User: How does a small protein grip a surface where greasy side chains lie among charged ones? The target is tRNA(adenine(34)) deaminase from Bacillota, and the site mixes isoleucines and leucines with lysines and acidic residues across helices and strands.

Target sequence: MNDQEFMGYAIEEAKKAEALGEVPIGAIIVYQGDIIASAFNLREKLQTTSSHAEMLAIDKANETMGSWRLEDCTLYVTLEPCPMCAGAILQSRIARVVYGANDPKAGCAGRYLTY

Starting minibinder, 89 residues: QRSAAELEADIERLARIFRKFEPPIFGGRPLSEEDARKLARLFIRNYPNEDFASMSEALLVNLMNDMVYKEFFRRKRRGEAKGPEDIIQ

The two are predicted to dock like this:
């Protein structure tokens, strides 16, 4: 399975978010060709600032792997990560991030990594 | 402890939700009603103390996503599953 096919699953998570009354953002995490976590935005339902698809996916992958380290994992997310999620991506040691669209107001994947 | 009728109602509701919002682990192929019921029974077994009636569809789907990847990856590491469909056999 390639990046385009994995992004397709992240997009399906985003559609679930929209159907459930959330901003349509989805994410999956892949380790050695296997999806090990999937998540969608739950900010409205949980009323928490941090319930972004990426944050939830990272937490789920940590549970699946039994480790805070997500080395050799790839995160697929439908929108460019915001500063909070970019920080979590860095702290989790995720090897690669693929995102479907830039977010010029909130996105900071390149800007965070420059700092 | 749930009655048999309450258990069946939980299975029916969860199966319907999981067919509508199925996890990506099954490769995007629609879950049959039978397989969705198996997934619902696995879910109940993994969360025996939860009040599913009080949980929204969004929260149930989120929790299902937690379960399916943890279960498959745990079994795969033990050599007990070759593919994701094995978690509901």
């Amino acid at each position: 399975m390639n990046d385009q096919e994995f992004m397709g699953y992240a997009i399906e998570e985003a559609k679930k978010a929209e159907a459930l009354g959330e901003v349509p953002i989805g994410a999956i995490i892949v380790y050695q060709g296997d999806i090990i976590a999937s998540a969608f935005n739950l900010r409205e339902k949980l009323q928490t600032t941090s319930s972004h698809a990426e944050m939830l996916a990272i937490d789920k992958a940590n549970e699946t792997m039994g480790s805070w380290r997500l080395e050799d994992c790839t995160l697929y997310v439908t929108l460019e990560p915001c500063p909070m999620c970019a920080g979590a991506i860095l702290q989790s040691r995720i090897a690669r991030v693929v995102y479907g669209a830039n977010d010029p107001k909130a996105g900071c994947a390149g800007r965070y990594l420059t700092y | 402890q749930r009655s048999a009728a309450e258990l069946e109602a939980d299975i029916e509701r969860l199966a319907r939700i999981f067919r509508k919002f199925e996890p990506p682990i099954f490769g995007g192929r629609p879950l049959s009603e039978e397989d969705a019921r198996k997934l619902a029974r696995l879910f109940i077994r993994n969360y025996p103390n939860e009040d599913f009636a009080s949980m929204s569809e969004a929260l149930l789907v989120n929790l299902m996503n937690d379960m399916v990847y943890k279960e498959f990856f745990r079994r795969k590491r033990r050599g007990e599953a070759k593919g994701p469909e094995d978690i509901i056999q």

Reply: The binder has to cover the nonpolar patches while leaving nearby charges with partners or water. All structures and outcomes here are computed predictions, with nothing measured in a lab.

At the start, a binder loop sets Phe21 against target Lys16 and Leu20, and Pro24 against target Tyr9, Glu13 and Ser38. The binder's third helix supplies most other contacts. Each step edits the parent, meaning the best binder so far.

User: What happens with phenylalanine 21 to arginine and glutamate 22 to leucine?

Reply: Predicted binding is greatly reduced. In the parent, Phe21 covers target Lys16 and Leu20, while Glu22 makes a backbone hydrogen bond to that lysine. The variant cannot be placed reliably, so its contacts are unknown. Arginine may repel the lysine, but either edit could be responsible.

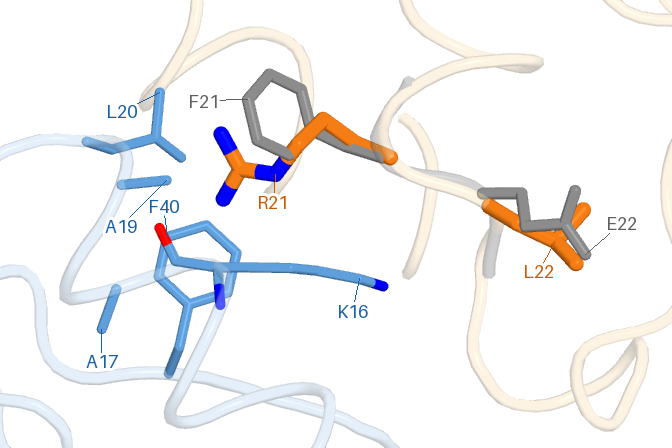
Phenylalanine 21 to arginine and glutamate 22 to leucine, overlaid on the parent's pose near target Lys16 and Leu20, with old side chains gray, new ones orange and target residues blue. These views use one predicted model apiece and draw its polar contacts as dashes; some don't hold up in repeat predictions, and the text doesn't count them.

User: And tyrosine 69 to leucine with lysine 76 to arginine?

Reply: This is expected to be a weaker binder. The parent's Tyr69 lies across the target strand from Ile35 to Ser38, and its Lys76 forms a salt bridge with target Asp34. Leucine is hydrophobic and arginine keeps the charge, so shape may be the problem, though no dependable pose confirms it.

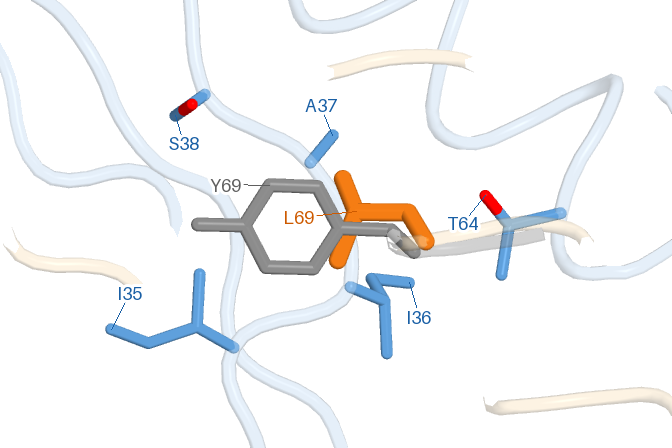
Tyrosine 69 to leucine, overlaid on the parent's pose beside target Ile35 through Ser38.

User: What about serine 56 to phenylalanine with lysine 70 to arginine?

Reply: The modelled interaction gets much weaker. Binder Ser56 only grazes target Lys45, while binder Lys70 pairs with target Glu63. A bulky ring could crowd the interface edge, or arginine could alter the salt bridge, but the variant's placement is too uncertain to tell.

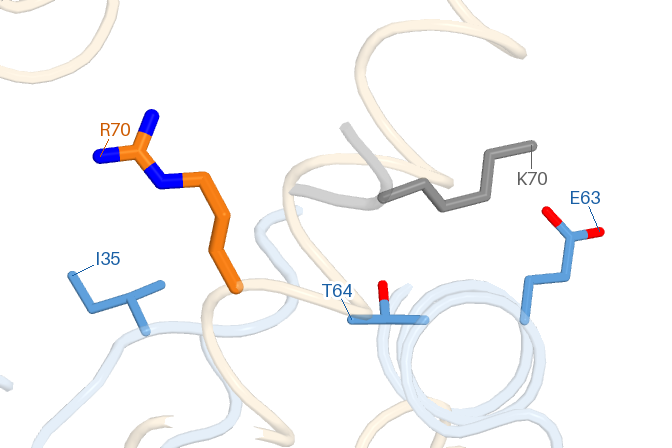
Lysine 70 to arginine, overlaid on the parent's pose near target Glu63 and Thr64.

User: How does phenylalanine 21 to valine fare alone?

Reply: It is predicted to be strongly deleterious, leaving no trustworthy complex. Valine is nonpolar but short, and probably cannot span target Lys16 and Leu20 as the ring does. Hydrophobicity alone seems insufficient here.

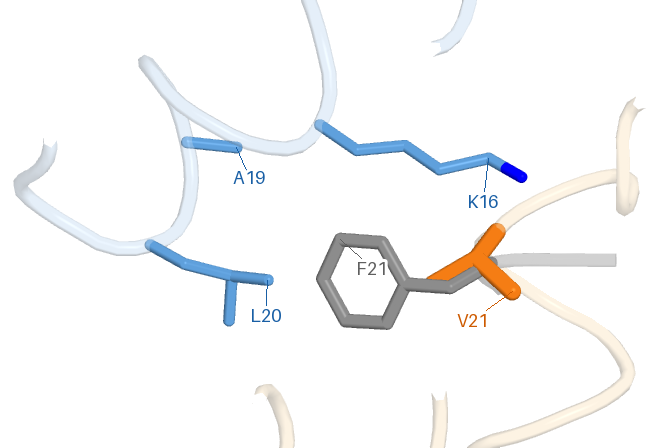
Phenylalanine 21 to valine, overlaid on the parent's pose near target Lys16, Ala19 and Leu20.

User: Proline 24 to aspartate, together with lysine 70 to arginine?

Reply: Predicted binding is sharply reduced, and the new contacts are unresolved. Aspartate would loosen the binder loop and put a negative charge where proline rests against target Glu13. That is a plausible cost, although the arginine facing target Glu63 may contribute.

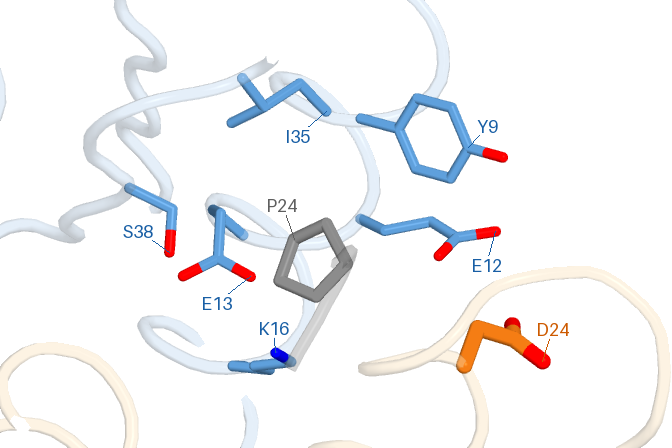
Proline 24 to aspartate, overlaid on the parent's pose near target Tyr9, Glu13 and Ser38.

User: What of phenylalanine 21 to aspartate with proline 24 to valine?

Reply: A far weaker binder is expected, with no settled position on the target. Aspartate is a poor substitute for a ring against target Leu20, and valine lacks the backbone constraint of the proline beside target Tyr9. Their effects cannot be separated.

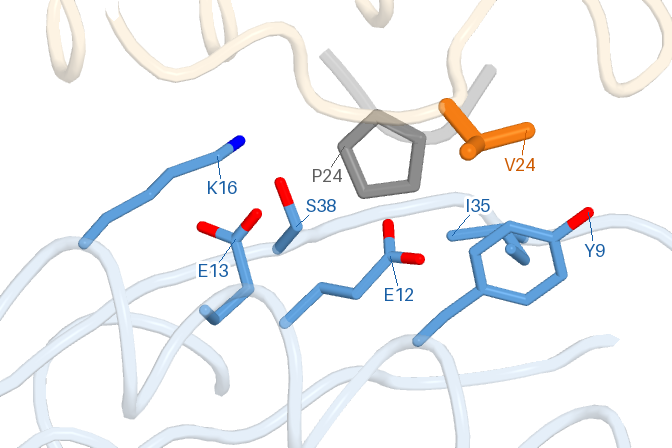
Proline 24 to valine, overlaid on the parent's pose near target Tyr9, Glu13 and Ser38.

User: And asparagine 62 to methionine with tyrosine 69 to tryptophan?

Reply: The pair is predicted to be highly deleterious. Methionine cannot reproduce binder Asn62's side-chain hydrogen bond to target Lys60, and tryptophan may be too large against the target strand. Both are inferences, since the variant's pose is unreliable. The starting design remains the parent.

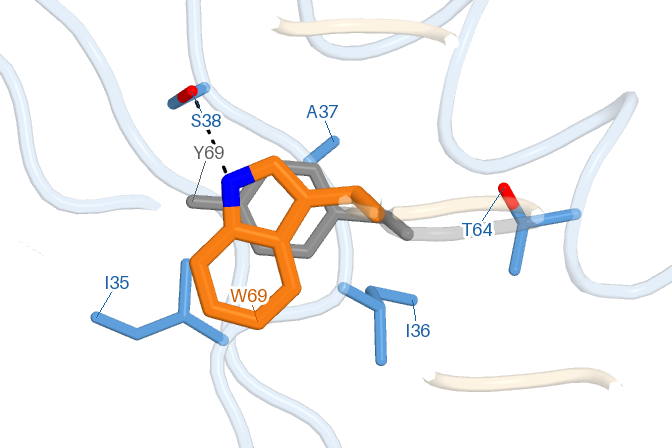
Tyrosine 69 to tryptophan beside target Ile35 through Ser38.

User: What does tyrosine 69 to isoleucine do?

Reply: Predicted binding is improved, and this becomes the parent. Ile69 covers the same target stretch, Ile35 to Ser38. Elsewhere, binder Ile25 reaches target Ile35, binder Asn65 switches a hydrogen bond from target Ser38 to Lys16, and binder Pro24 leaves target Tyr9. Isoleucine's particular branching may let the helix seat better, though leucine and tryptophan appear only alongside other edits.

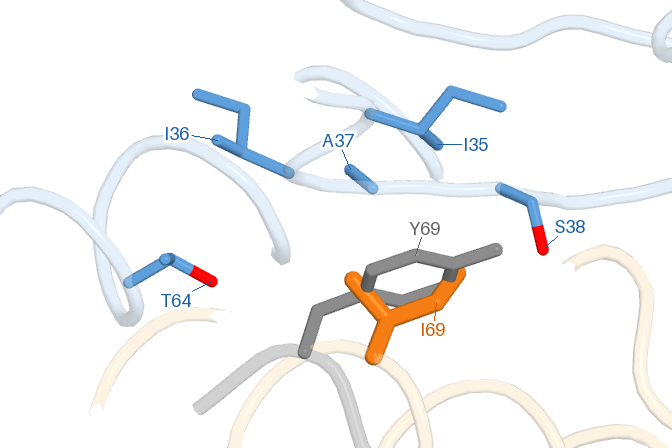
Tyrosine 69 to isoleucine beside target Ile35 through Ser38.

User: How about phenylalanine 21 to tyrosine with phenylalanine 73 to leucine?

Reply: Predicted binding is essentially unchanged, so the parent stays. Tyr21 keeps target Leu20 but loses Lys16 and Ala19. Leu73 keeps target Asp34 and Ile36 but loses Tyr31, Thr64 and Met65. The thinner packing does not explain the neutral result.

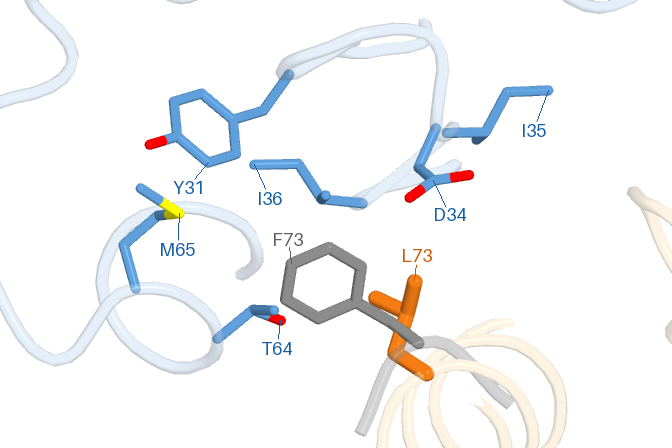
Phenylalanine 73 to leucine among target Tyr31, Asp34, Ile36, Thr64 and Met65.

User: And phenylalanine 21 to tyrosine by itself?

Reply: The modelled interaction gets far weaker, and the edit is dropped. The parent's ring touches target Lys16, Ala19 and Leu20, whereas the variant has no credible placement. A hydroxyl can be costly to bury, yet this one is tolerated alongside binder Leu73, so its effect appears to depend on context.

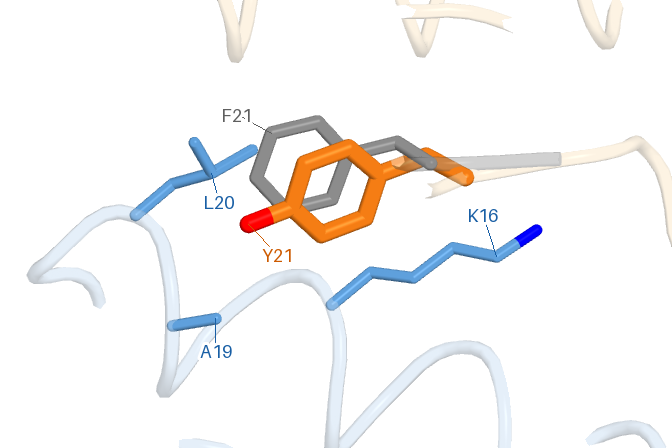
Phenylalanine 21 to tyrosine near target Lys16, Ala19 and Leu20.

User: What comes of asparagine 65 to serine with phenylalanine 73 to proline?

Reply: This is expected to be a much weaker binder, and its contacts cannot be assigned. Serine may be too short for Asn65's hydrogen bonds to target Glu13 and Lys16. Proline removes the ring lying on target Ile36 and Met65, and probably distorts the binder's third helix.

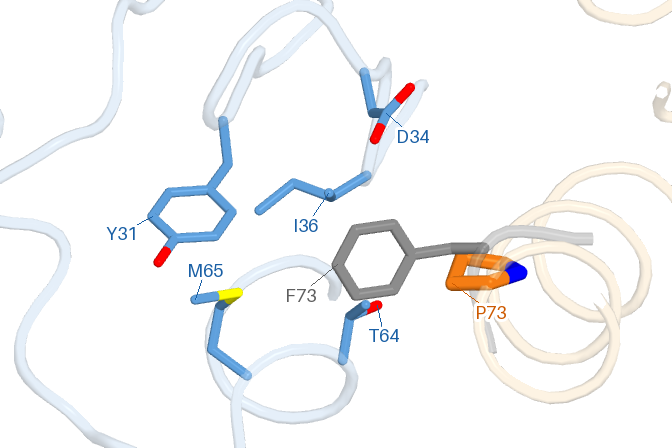
Phenylalanine 73 to proline, overlaid on the parent's pose near target Tyr31, Ile36 and Met65.

User: Phenylalanine 21 to tyrosine with isoleucine 25 to proline?

Reply: Together they are predicted to be beneficial, and both carry forward. Tyr21 touches target Lys16 and Leu20 but not Ala19, Pro25 gives up the contact with target Ile35, and binder Val61 gains target Leu20. Since tyrosine alone fares badly, proline makes the difference in this background, perhaps by stiffening the loop into a shape that accommodates it.

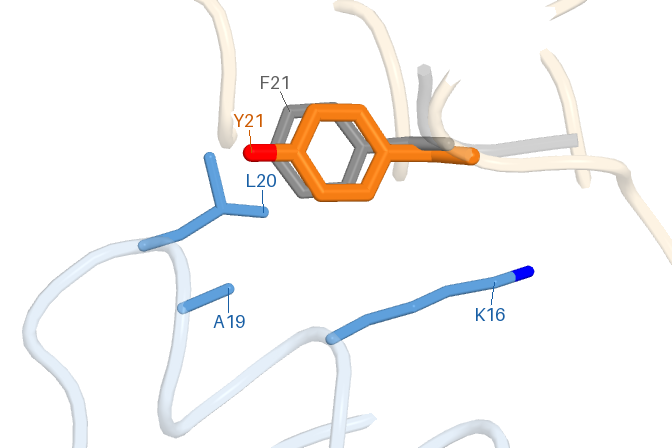
Phenylalanine 21 to tyrosine beside target Lys16, Ala19 and Leu20.

User: What about isoleucine 17 to leucine with phenylalanine 72 to tyrosine?

Reply: The modelled interaction gets stronger, giving a new parent. Neither position, in the binder's first and third helices respectively, touches the target consistently before or after. However, binder Tyr21 gains target Ala19, binder Pro24 gains target Ile35, and binder Pro25 makes a backbone hydrogen bond to target Tyr9. One or both edits may reposition the loop indirectly.

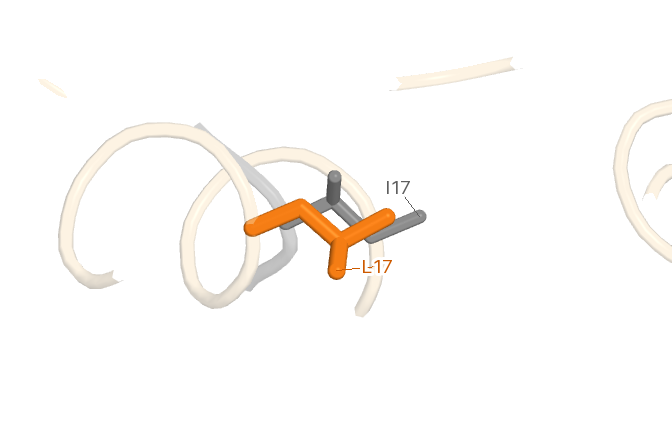
Isoleucine 17 to leucine, with no target residue near enough to be drawn.

User: And aspartate 66 to glutamate with arginine 77 to lysine?

Reply: Predicted binding is severely reduced, and no clear pose emerges. Binder Asp66 already sits near the like-charged target Glu63, so a longer acid might increase repulsion. Binder Arg77 only brushes target Tyr31 and Gln32, but its replacement could also matter.

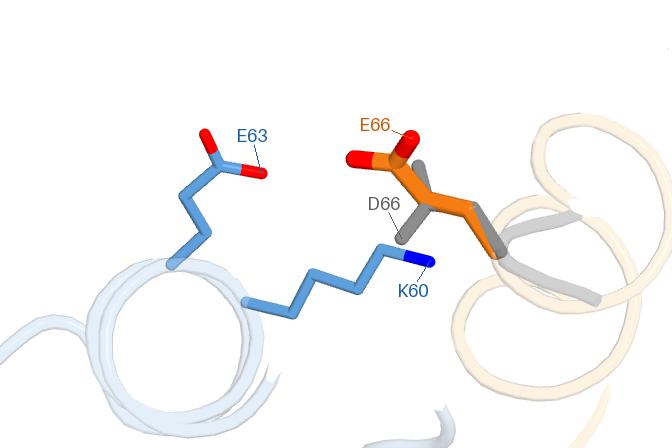
Aspartate 66 to glutamate, overlaid on the parent's pose near target Lys60 and Glu63.

User: How do proline 23 to alanine and arginine 77 to isoleucine fare?

Reply: They are predicted to be deleterious, so neither is kept. Ala23 skims target Lys16 as proline does, while Ile77 loses the light touch on target Tyr31 and Gln32. Binder Arg74 gains a hydrogen bond to the backbone of target Glu63, but the loop loses contacts with target Tyr9, Glu13 and Ala19, possibly through added flexibility.

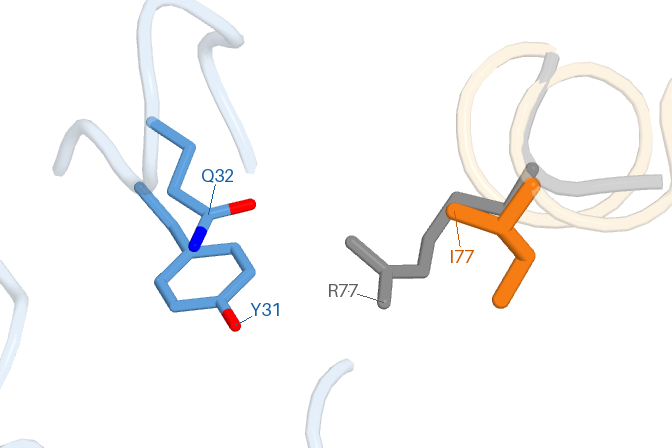
Arginine 77 to isoleucine near target Tyr31 and Gln32.

User: What does tyrosine 21 to tryptophan do?

Reply: A much weaker binder is expected, and the parent stands. Tyr21 fits against target Lys16, Ala19 and Leu20. The double ring may exceed the available space, although the variant cannot be positioned well enough to check.

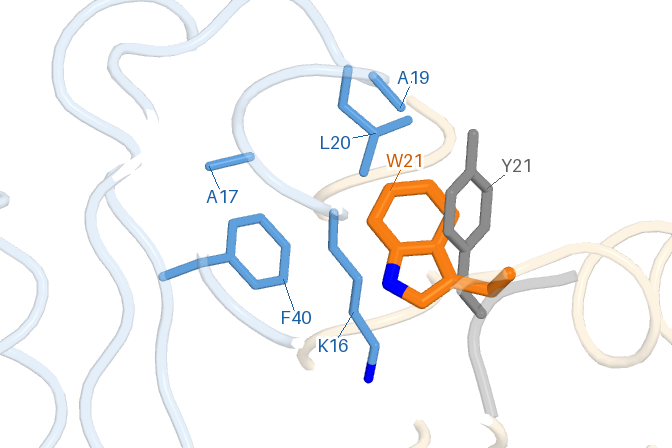
Tyrosine 21 to tryptophan, overlaid on the parent's pose near target Lys16, Leu20 and Phe40.

User: And phenylalanine 73 to tyrosine with glutamate 85 to tyrosine?

Reply: Predicted binding is improved, and both edits are kept. Tyr73 retains target Asp34, Ile36, Thr64 and Met65 but loses Tyr31. Position 85, in the binder's fourth helix, has no lasting target contact either way. The contacts do not explain the gain, and neither edit can take sole credit.

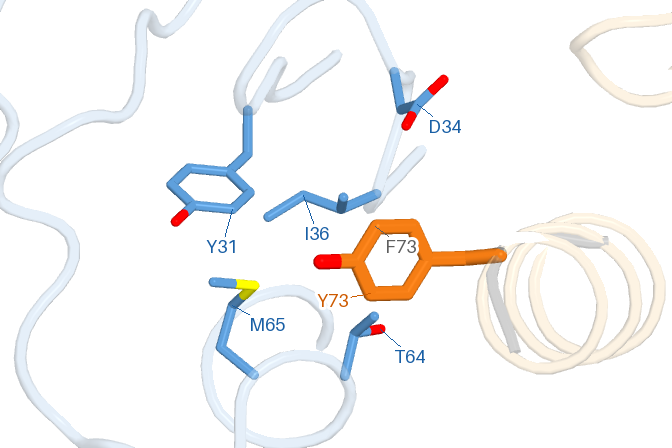
Phenylalanine 73 to tyrosine among target Tyr31, Asp34, Ile36, Thr64 and Met65.

User: Which design is best overall?

Reply: The one from that step, which is predicted to bind far better than the start and has a confidently modelled interface. It carries Leu17, Tyr21, Pro25, Ile69, Tyr72, Tyr73 and Tyr85.

Final sequence: QRSAAELEADIERLARLFRKYEPPPFGGRPLSEEDARKLARLFIRNYPNEDFASMSEALLVNLMNDMVIKEYYRRKRRGEAKGPYDIIQ

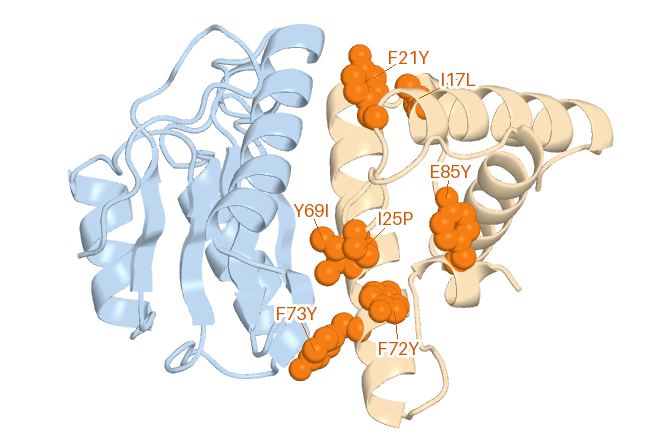
The whole final complex, with the target pale blue, the binder pale orange and side chains that differ from the start as orange spheres.

User: So what does this target want from a binder?

Reply: The predictions favor closely fitted nonpolar side chains at three places. Binder position 21 suits a single aromatic ring over target Lys16 and Leu20, with tyrosine depending on accompanying edits such as Pro25. Position 69 suits isoleucine against the target strand. Position 73 carries a ring over target Ile36 and Met65, though leucine is tolerated in one pairing. A proline-rich binder loop appears helpful, and residues away from the interface may matter too.

Around these, the best design keeps polar partners: binder Asn62 for target Lys60, Asn65 for target Glu13 and Lys16, Lys70 for target Glu63, and Lys76 for target Asp34. These are edited only in pairs, so their individual importance is uncertain.

The predictions most clearly disfavor valine or tryptophan at binder position 21. With less certainty, they argue against charge there, replacing the loop prolines, putting proline at 73, and lengthening the acid that faces target Glu63.